# Designing a minibinder against a prolyl 4-hydroxylase domain protein

The target is the prolyl 4-hydroxylase alpha subunit Fe(2+) 2OG dioxygenase domain-containing protein from Pseudomonadota.

Target sequence: MKKYQIVRNDFSIERKEPIFEFQLDEPEMDKLIIEEIDKVGDQQGHRTNAQCLMTYWQMWEYPGFKRFAKMFLDACDAVSRMQFDIRHQYQFVLKNLWGLKYTSGQITKPHDHWPAVYSCSYYITAPEGAPGLYFPEIKTKEGFGVEKKIKPGMLLIFPSMLRHEVREQPFEGYRYTVSSNAYVDYKS

Starting binder: MRRIPMRLRGHDVDVELIPADPDDDDDDDLDGRYTVVFIVEADTADEAEEIADMAIDVLRLMLGS

The two are predicted to dock like this:
Amino acid sequence: MKKYQIVRNDFSIERKEPIFEFQLDEPEMDKLIIEEIDKVGDQQGHRTNAQCLMTYWQMWEYPGFKRFAKMFLDACDAVSRMQFDIRHQYQFVLKNLWGLKYTSGQITKPHDHWPAVYSCSYYITAPEGAPGLYFPEIKTKEGFGVEKKIKPGMLLIFPSMLRHEVREQPFEGYRYTVSSNAYVDYKS
Amino acid sequence: MRRIPMRLRGHDVDVELIPADPDDDDDDDLDGRYTVVFIVEADTADEAEEIADMAIDVLRLMLGS
């Protein structure tokens, strides 16, 4: 193979901060996922940005997570086709899919998931006072930063380049979530 | 400005965004007009052009544009 330089002029960027919110009603899946997170336990030892209980990076062989993976992939496909006029055939693939369990005051440090395309957070439980998902880069009339309040069954899908974090907040109980990153795979 | 690495149909692509106005090179605000430069590993020029077209689509998804 040889390196080619291709140039495109007059490319316009107008970011629209596309955080997509879905409400799922999957009590059987949610119960399985909680059991699977609790059974697997902490596999990362707080060595990642997630300073809480975090499973293996690849949970898609567990039945509850497998069911969620299909729903997330279908949502990515729907969102991308509704938002953009993409001329080429593509599909989304997951390279990671993991569970998280927060107790009071536990955080996830600010980060992004470059070079994935879409990232998600799915909230199975949302105890009163538990932190939402904070996006420090979103511009508002008052400055920067938006926190998306969470509720059980809520699925957020957002661009993987968009930095996010879980801020420190006291609360009672457990905050169970699923996270994943979707990459584009073009068919030959 | 971030370089945007991609791998499309087994081809490596590096994407660089060059602001149309050099004074607008602000990493925190990507809005504006750009020249996009793709460095594409391919076997032919025609293949490289096709891969660059795919990379444009991926770039729009990644930037939410």
């Amino acid at each position: 193979m040889k390196k080619y330089q291709i140039v495109r002029n007059d490319f316009s960027i107008e970011r629209k901060e596309p955080i997509f919110e879905f409400q799922l009603d999957e009590p059987e899946m949610d119960k399985l996922i909680i059991e699977e997170i609790d059974k697997v336990g902490d596999q990362q030892g707080h060595r990642t940005n997630a300073q809480c209980l975090m499973t293996y990076w690849q949970m898609w062989e567990y039945p509850g997570f497998k069911r969620f993976a299909k729903m997330f992939l279908d949502a990515c496909d729907a969102v991308s086709r509704m938002q953009f006029d993409i001329r080429h055939q593509y599909q989304f693939v997951l390279k990671n899919l993991w569970g998280l369990k927060y107790t009071s005051g536990q955080i996830t440090k600010p980060h992004d998931h470059w070079p994935a395309v879409y990232s998600c957070s799915y909230y199975i439980t949302a105890p009163e006072g538990a932190p939402g998902l904070y996006f420090p880069e979103i511009k508002t009339k008052e400055g920067f930063g938006v926190e998306k309040k969470i509720k059980p069954g809520m699925l957020l899908i957002f661009p993987s380049m968009l930095r996010h974090e879980v801020r420190e907040q006291p609360f009672e109980g457990y905050r169970y979530t699923v996270s994943s990153n979707a990459y584009v795979d073009y068919k030959s | 400005m971030r370089r945007i690495p991609m791998r499309l149909r087994g081809h490596d692509v590096d994407v660089e965004l060059i602001p149309a106005d050099p004074d607008d090179d602000d990493d925190d605000d990507l809005d504006g007009r750009y020249t996009v430069v793709f460095i594409v590993e391919a076997d032919t020029a025609d293949e490289a052009e096709e891969i660059a077209d795919m990379a444009i689509d991926v770039l729009r998804l990644m930037l939410g544009s």

All structures and binding changes here are computed predictions, not measurements.

1. What does L61A do to the starting binder, our baseline, whose helix rests L61 against target S80, F84, I86 and V117? Predicted binding stays about level. Of those partners, alanine keeps only F84, while binder R60 gains a hydrogen bond to the backbone of target S12. Such adjustments may offset the smaller side chain. The baseline keeps leucine.

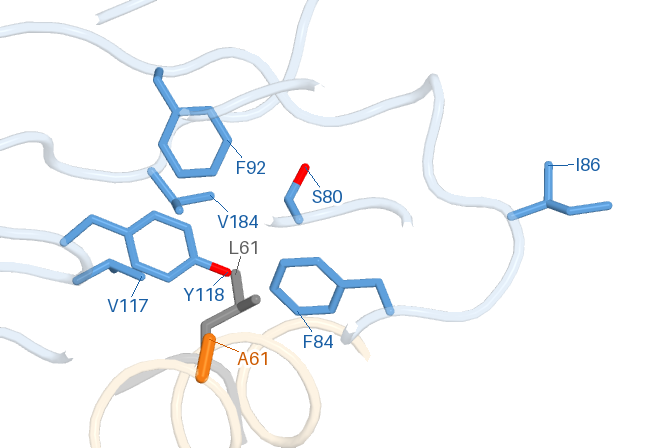
L61A near target F84, I86 and V117, with the old side chain gray, the new one orange and target residues blue. These views use one predicted model apiece and draw its polar contacts as dashes; some don't hold up in repeat predictions, and the text doesn't count them.

2. Does E50D matter, shortening a helix residue of the binder that just grazes target H88? The prediction hardly moves, and glutamate stays. Aspartate makes no lasting contact with the target, so this position probably contributes little with either acid.

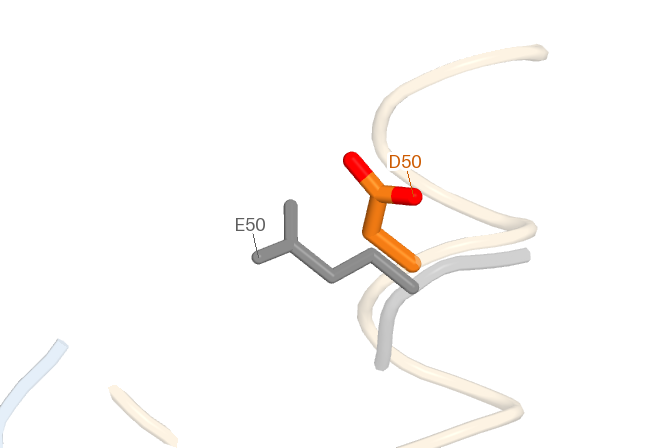
E50D, with no target residue close enough to be drawn.

3. How does L61F fare, putting a ring where the binder's leucine meets target S80, F84, I86 and V117? Neither a gain nor a loss is predicted, so leucine remains. Phenylalanine leaves S80 but reaches target Y90 and V184. With alanine also tolerated, this largely hydrophobic patch seems to accept nonpolar side chains of quite different sizes.

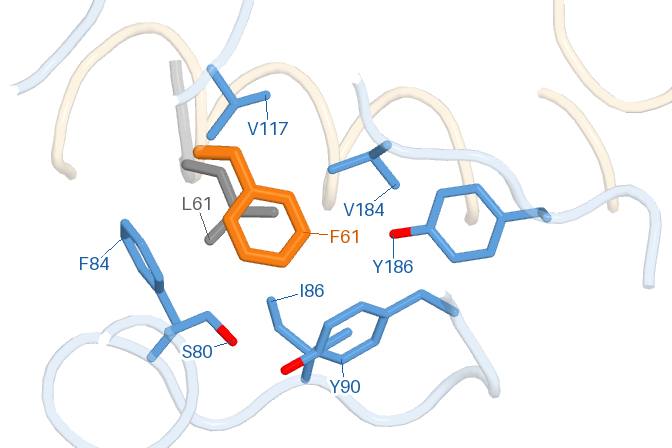
L61F among target F84, I86, Y90, V117 and V184.

4. What follows from E41D, in the binder's third strand, where glutamate lies against target M1 and K3? Predicted binding is much the same, and the baseline stands. The shorter acid holds on to M1 and lets go of K3, suggesting that this contact with K3 is dispensable.

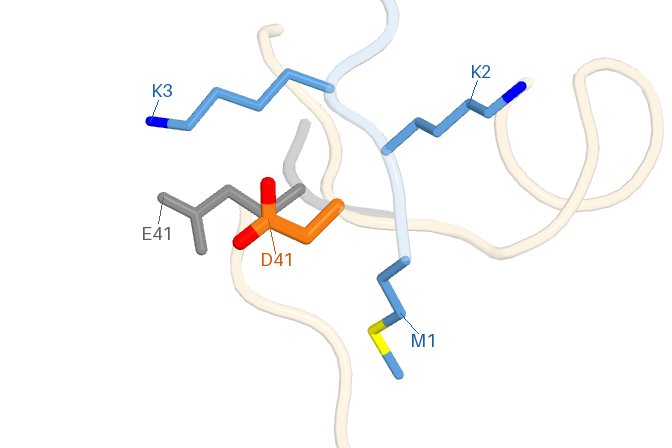
E41D beside target M1, K2 and K3.

5. What about A42W, next along the strand, where alanine shares a backbone hydrogen bond with target K2 and sits against target Y4? The result is a predicted loss, and the replacement is dropped. The binder can no longer be placed reliably, so its contacts are unknown. Tryptophan may be too bulky for the end of the paired strands.

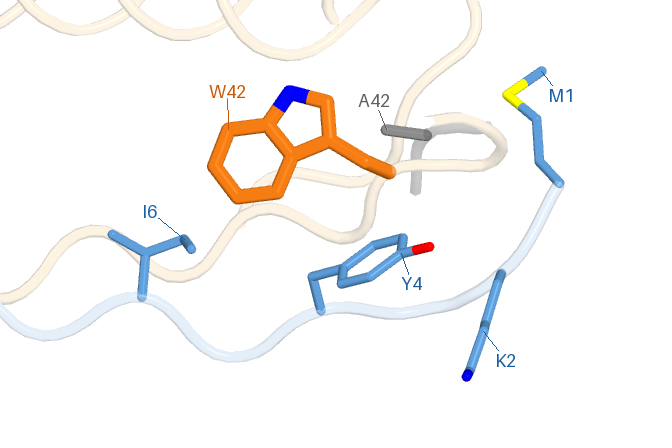
A42W laid onto the baseline's pose, with target M1, K2, Y4 and I6.

6. How does the same strand respond to F38I, given that phenylalanine pairs its backbone with target I6 and leans on both I6 and R8? A gain is predicted, and F38I enters the baseline. Isoleucine preserves the backbone bond but gives up the side-chain packing, and binder A45 makes a backbone hydrogen bond to target Y4. Removing the ring perhaps lets the strands settle together more comfortably.

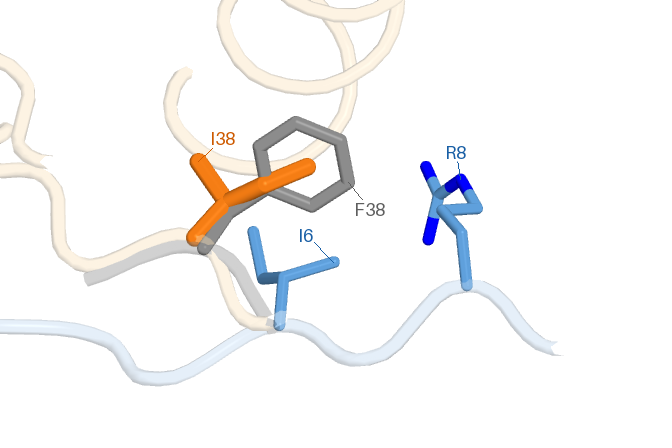
F38I beside target I6 and R8.

7. What comes of reversing a charge with R33E, at a binder strand residue that hydrogen-bonds to target S12? The prediction holds steady, and arginine is retained. Glutamate also bonds to S12 and lies against it, so either charge appears able to serve this polar contact.

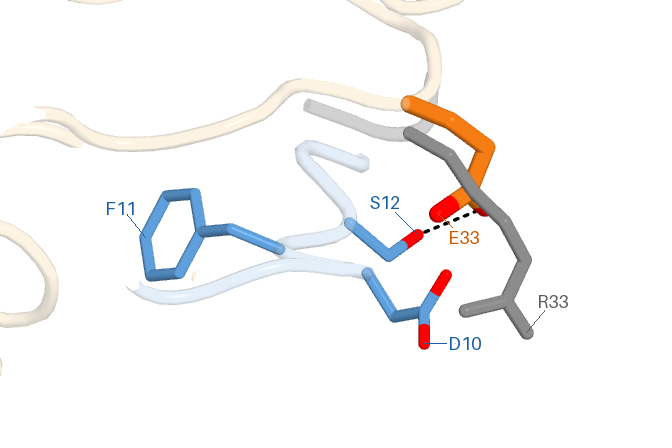
R33E near target D10, F11 and S12.

8. Binder V36 pairs its backbone with target R8 and touches target F11, so what does V36F do at this strand position? Predicted binding is essentially unchanged, and valine stays. Phenylalanine keeps those contacts and adds target I13, but binder L17, L59 and R60 all lose touch with F11. The ring probably just substitutes for packing that its neighbors supplied.

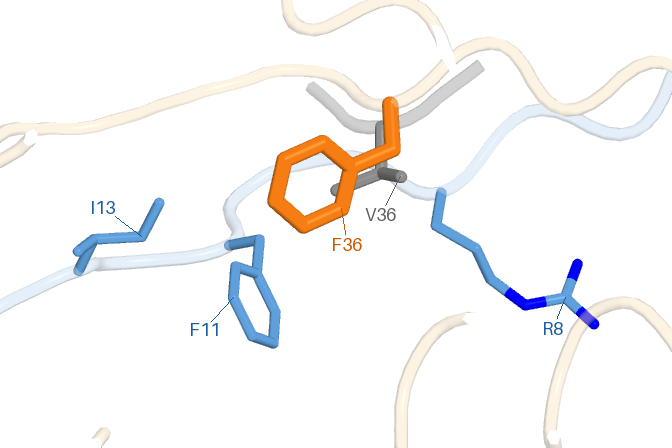
V36F with target R8, F11 and I13.

9. Is the binder's first strand sensitive to P5G, which removes a rigid proline that brushes target P115? No real change is predicted, and proline is kept. Glycine has no stable target partner, while binder G64 picks up a backbone hydrogen bond with target K16. The proline ring seems to offer the interface little.

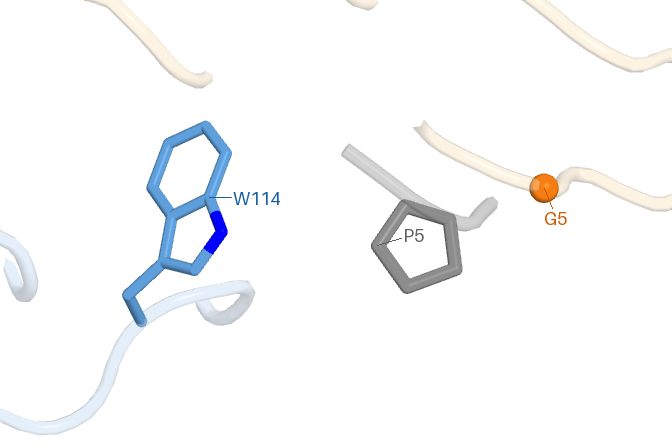
P5G near target W114.

10. What happens with M62R, late in the binder's helix, where methionine nestles against target W114, P115 and V117? It brings a predicted gain and joins F38I in the baseline. Arginine leaves V117, still lies along W114 and P115, and hydrogen-bonds to the P115 backbone. Binder L61 meanwhile gains target I86, V117 and V184. Arginine's hydrocarbon stem likely stands in for methionine while its tip adds a polar anchor.

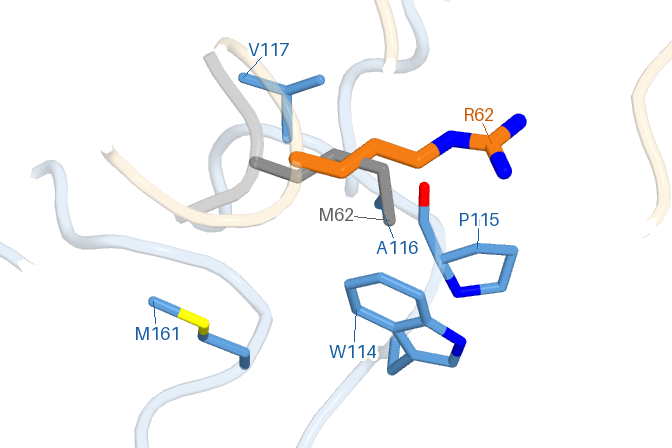
M62R beside target W114, P115 and V117.

11. What is the effect of E49A, when this glutamate in the binder's helix touches target I6 and forms a salt bridge with target R8? Modelled binding scarcely differs, and the baseline is unchanged. Alanine loses the bridge and only skims I6. Surface salt bridges compete with water, which may explain why this one counts for little.

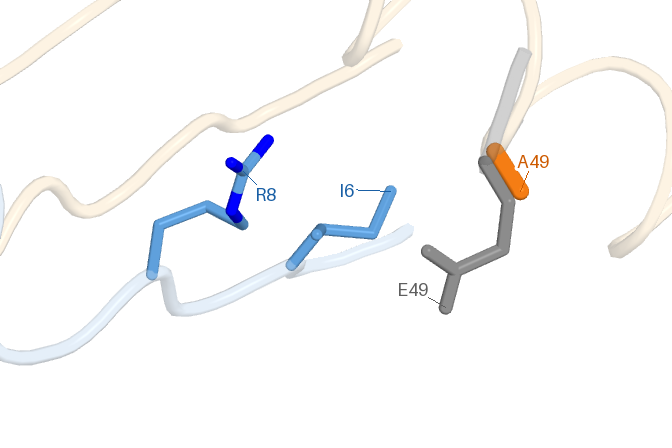
E49A near target I6 and R8.

12. How does E41D behave on the present baseline, where binder E41 still meets target M1 and K3? Again the prediction is flat, and the replacement is set aside. Aspartate touches only M1, supporting the idea that the extra reach to K3 matters little.

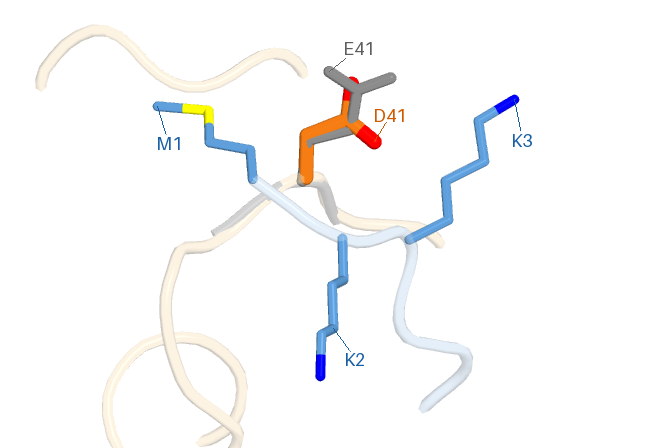
E41D with target M1, K2 and K3.

13. Where does G64A lead, adding a methyl group to a binder loop glycine whose backbone bonds to that of target K16? Expected binding stays where it was, so glycine remains. Alanine loses that bond and lightly touches target E14, R15 and F84. Binder S65 now rests on F84, possibly compensating.

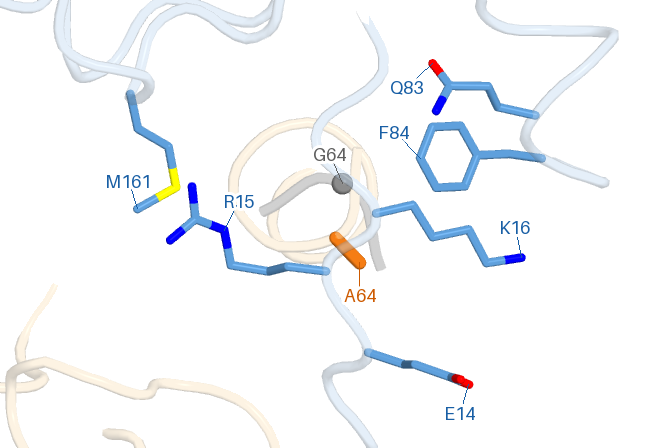
G64A near target E14, R15, K16 and F84.

14. What does I38K do, placing a charge where the binder's isoleucine holds target I6 through the backbone alone? The answer is a predicted gain, and lysine joins R62 in the baseline. It keeps the backbone bond and restores packing against I6. Yet target R8 loses its salt bridge to binder E49 and has the like charge of binder R60 nearby, so the contacts explain the gain only partly. A slender, flexible chain may fit here better than a ring or a branched one.

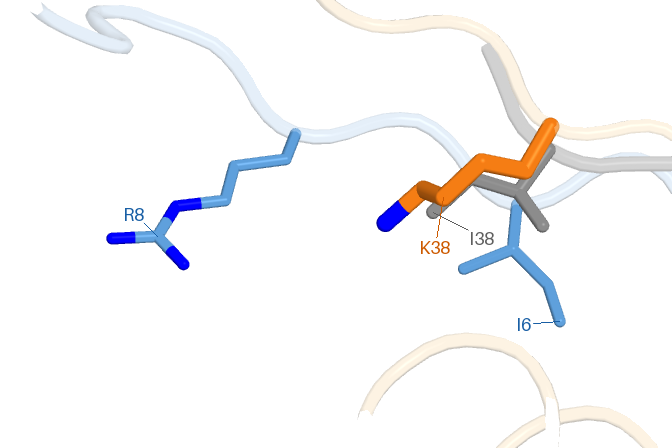
I38K beside target I6 and R8.

15. How much does D29N matter, neutralizing a binder loop aspartate that only grazes target R15? A large loss is predicted, and aspartate stays. Asparagine finds no steady partner, binder M1 leaves target W114, and binder G64 loses its bond to target K16, although other contacts appear. Weaker attraction to R15 could contribute, but the contacts do not account for so large an effect.

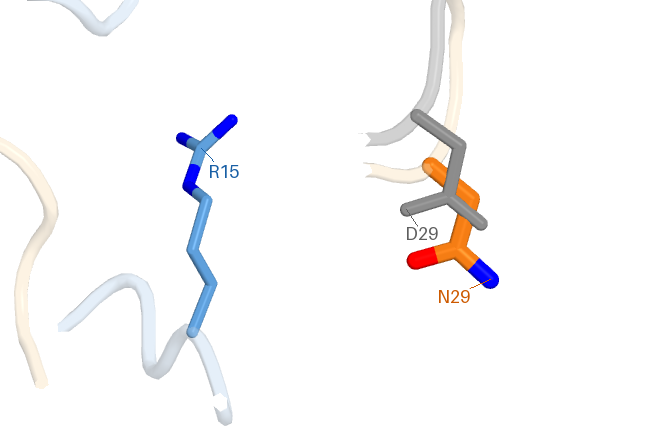
D29N near target R15.

16. And what of D28E, which keeps the charge but lengthens the neighboring binder aspartate, also in faint contact with target R15? This too gives a large predicted loss and is discarded. No dependable binding arrangement emerges, leaving the cause uncertain. With charge preserved, the loop's shape may depend on the shorter side chain.

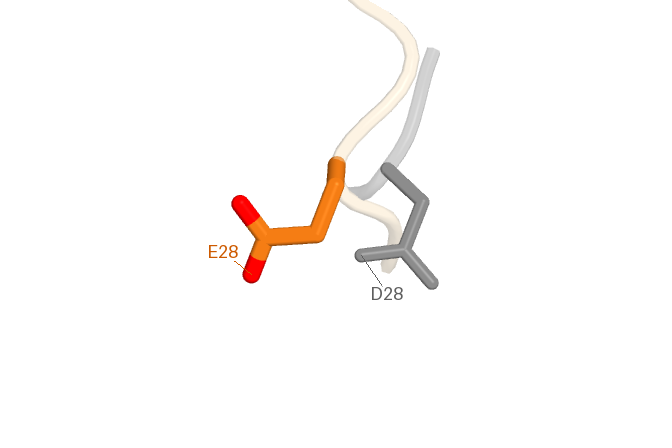
D28E, with no target residue near enough to be shown.

The best design carries F38K/M62R, a large predicted gain over the start.

Final binder: MRRIPMRLRGHDVDVELIPADPDDDDDDDLDGRYTVVKIVEADTADEAEEIADMAIDVLRLRLGS

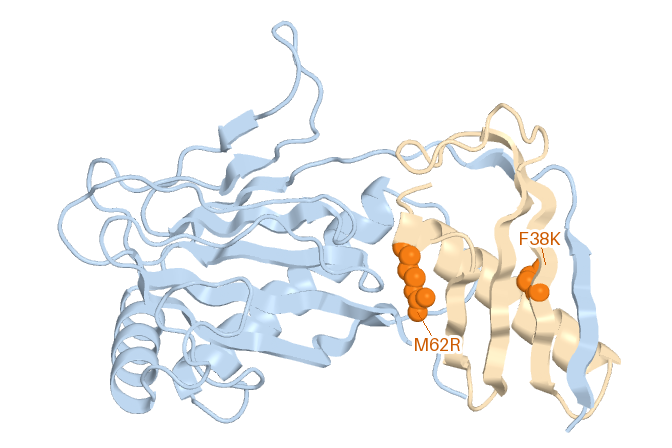
The final complex, with the target pale blue, the binder pale orange and the F38K/M62R side chains as orange spheres.

For this target, the predictions favor a binder strand, G32 to A42, that pairs its backbone with the target between K2 and I13. Along that strand, position 38 does best with lysine, then isoleucine, then phenylalanine, and position 42 prefers small alanine to tryptophan. The binder's helix adds hydrophobic packing, with I56 and L59 on target F11 and L61 on the patch around target F84, where several nonpolar sizes serve. At binder position 62, the favored side chain is arginine, which both lies against target W114 and bonds to the backbone of target P115.

The predictions argue against bulk at binder position 42 and for keeping binder D28 and D29 as aspartates near target R15, however slight their contacts look.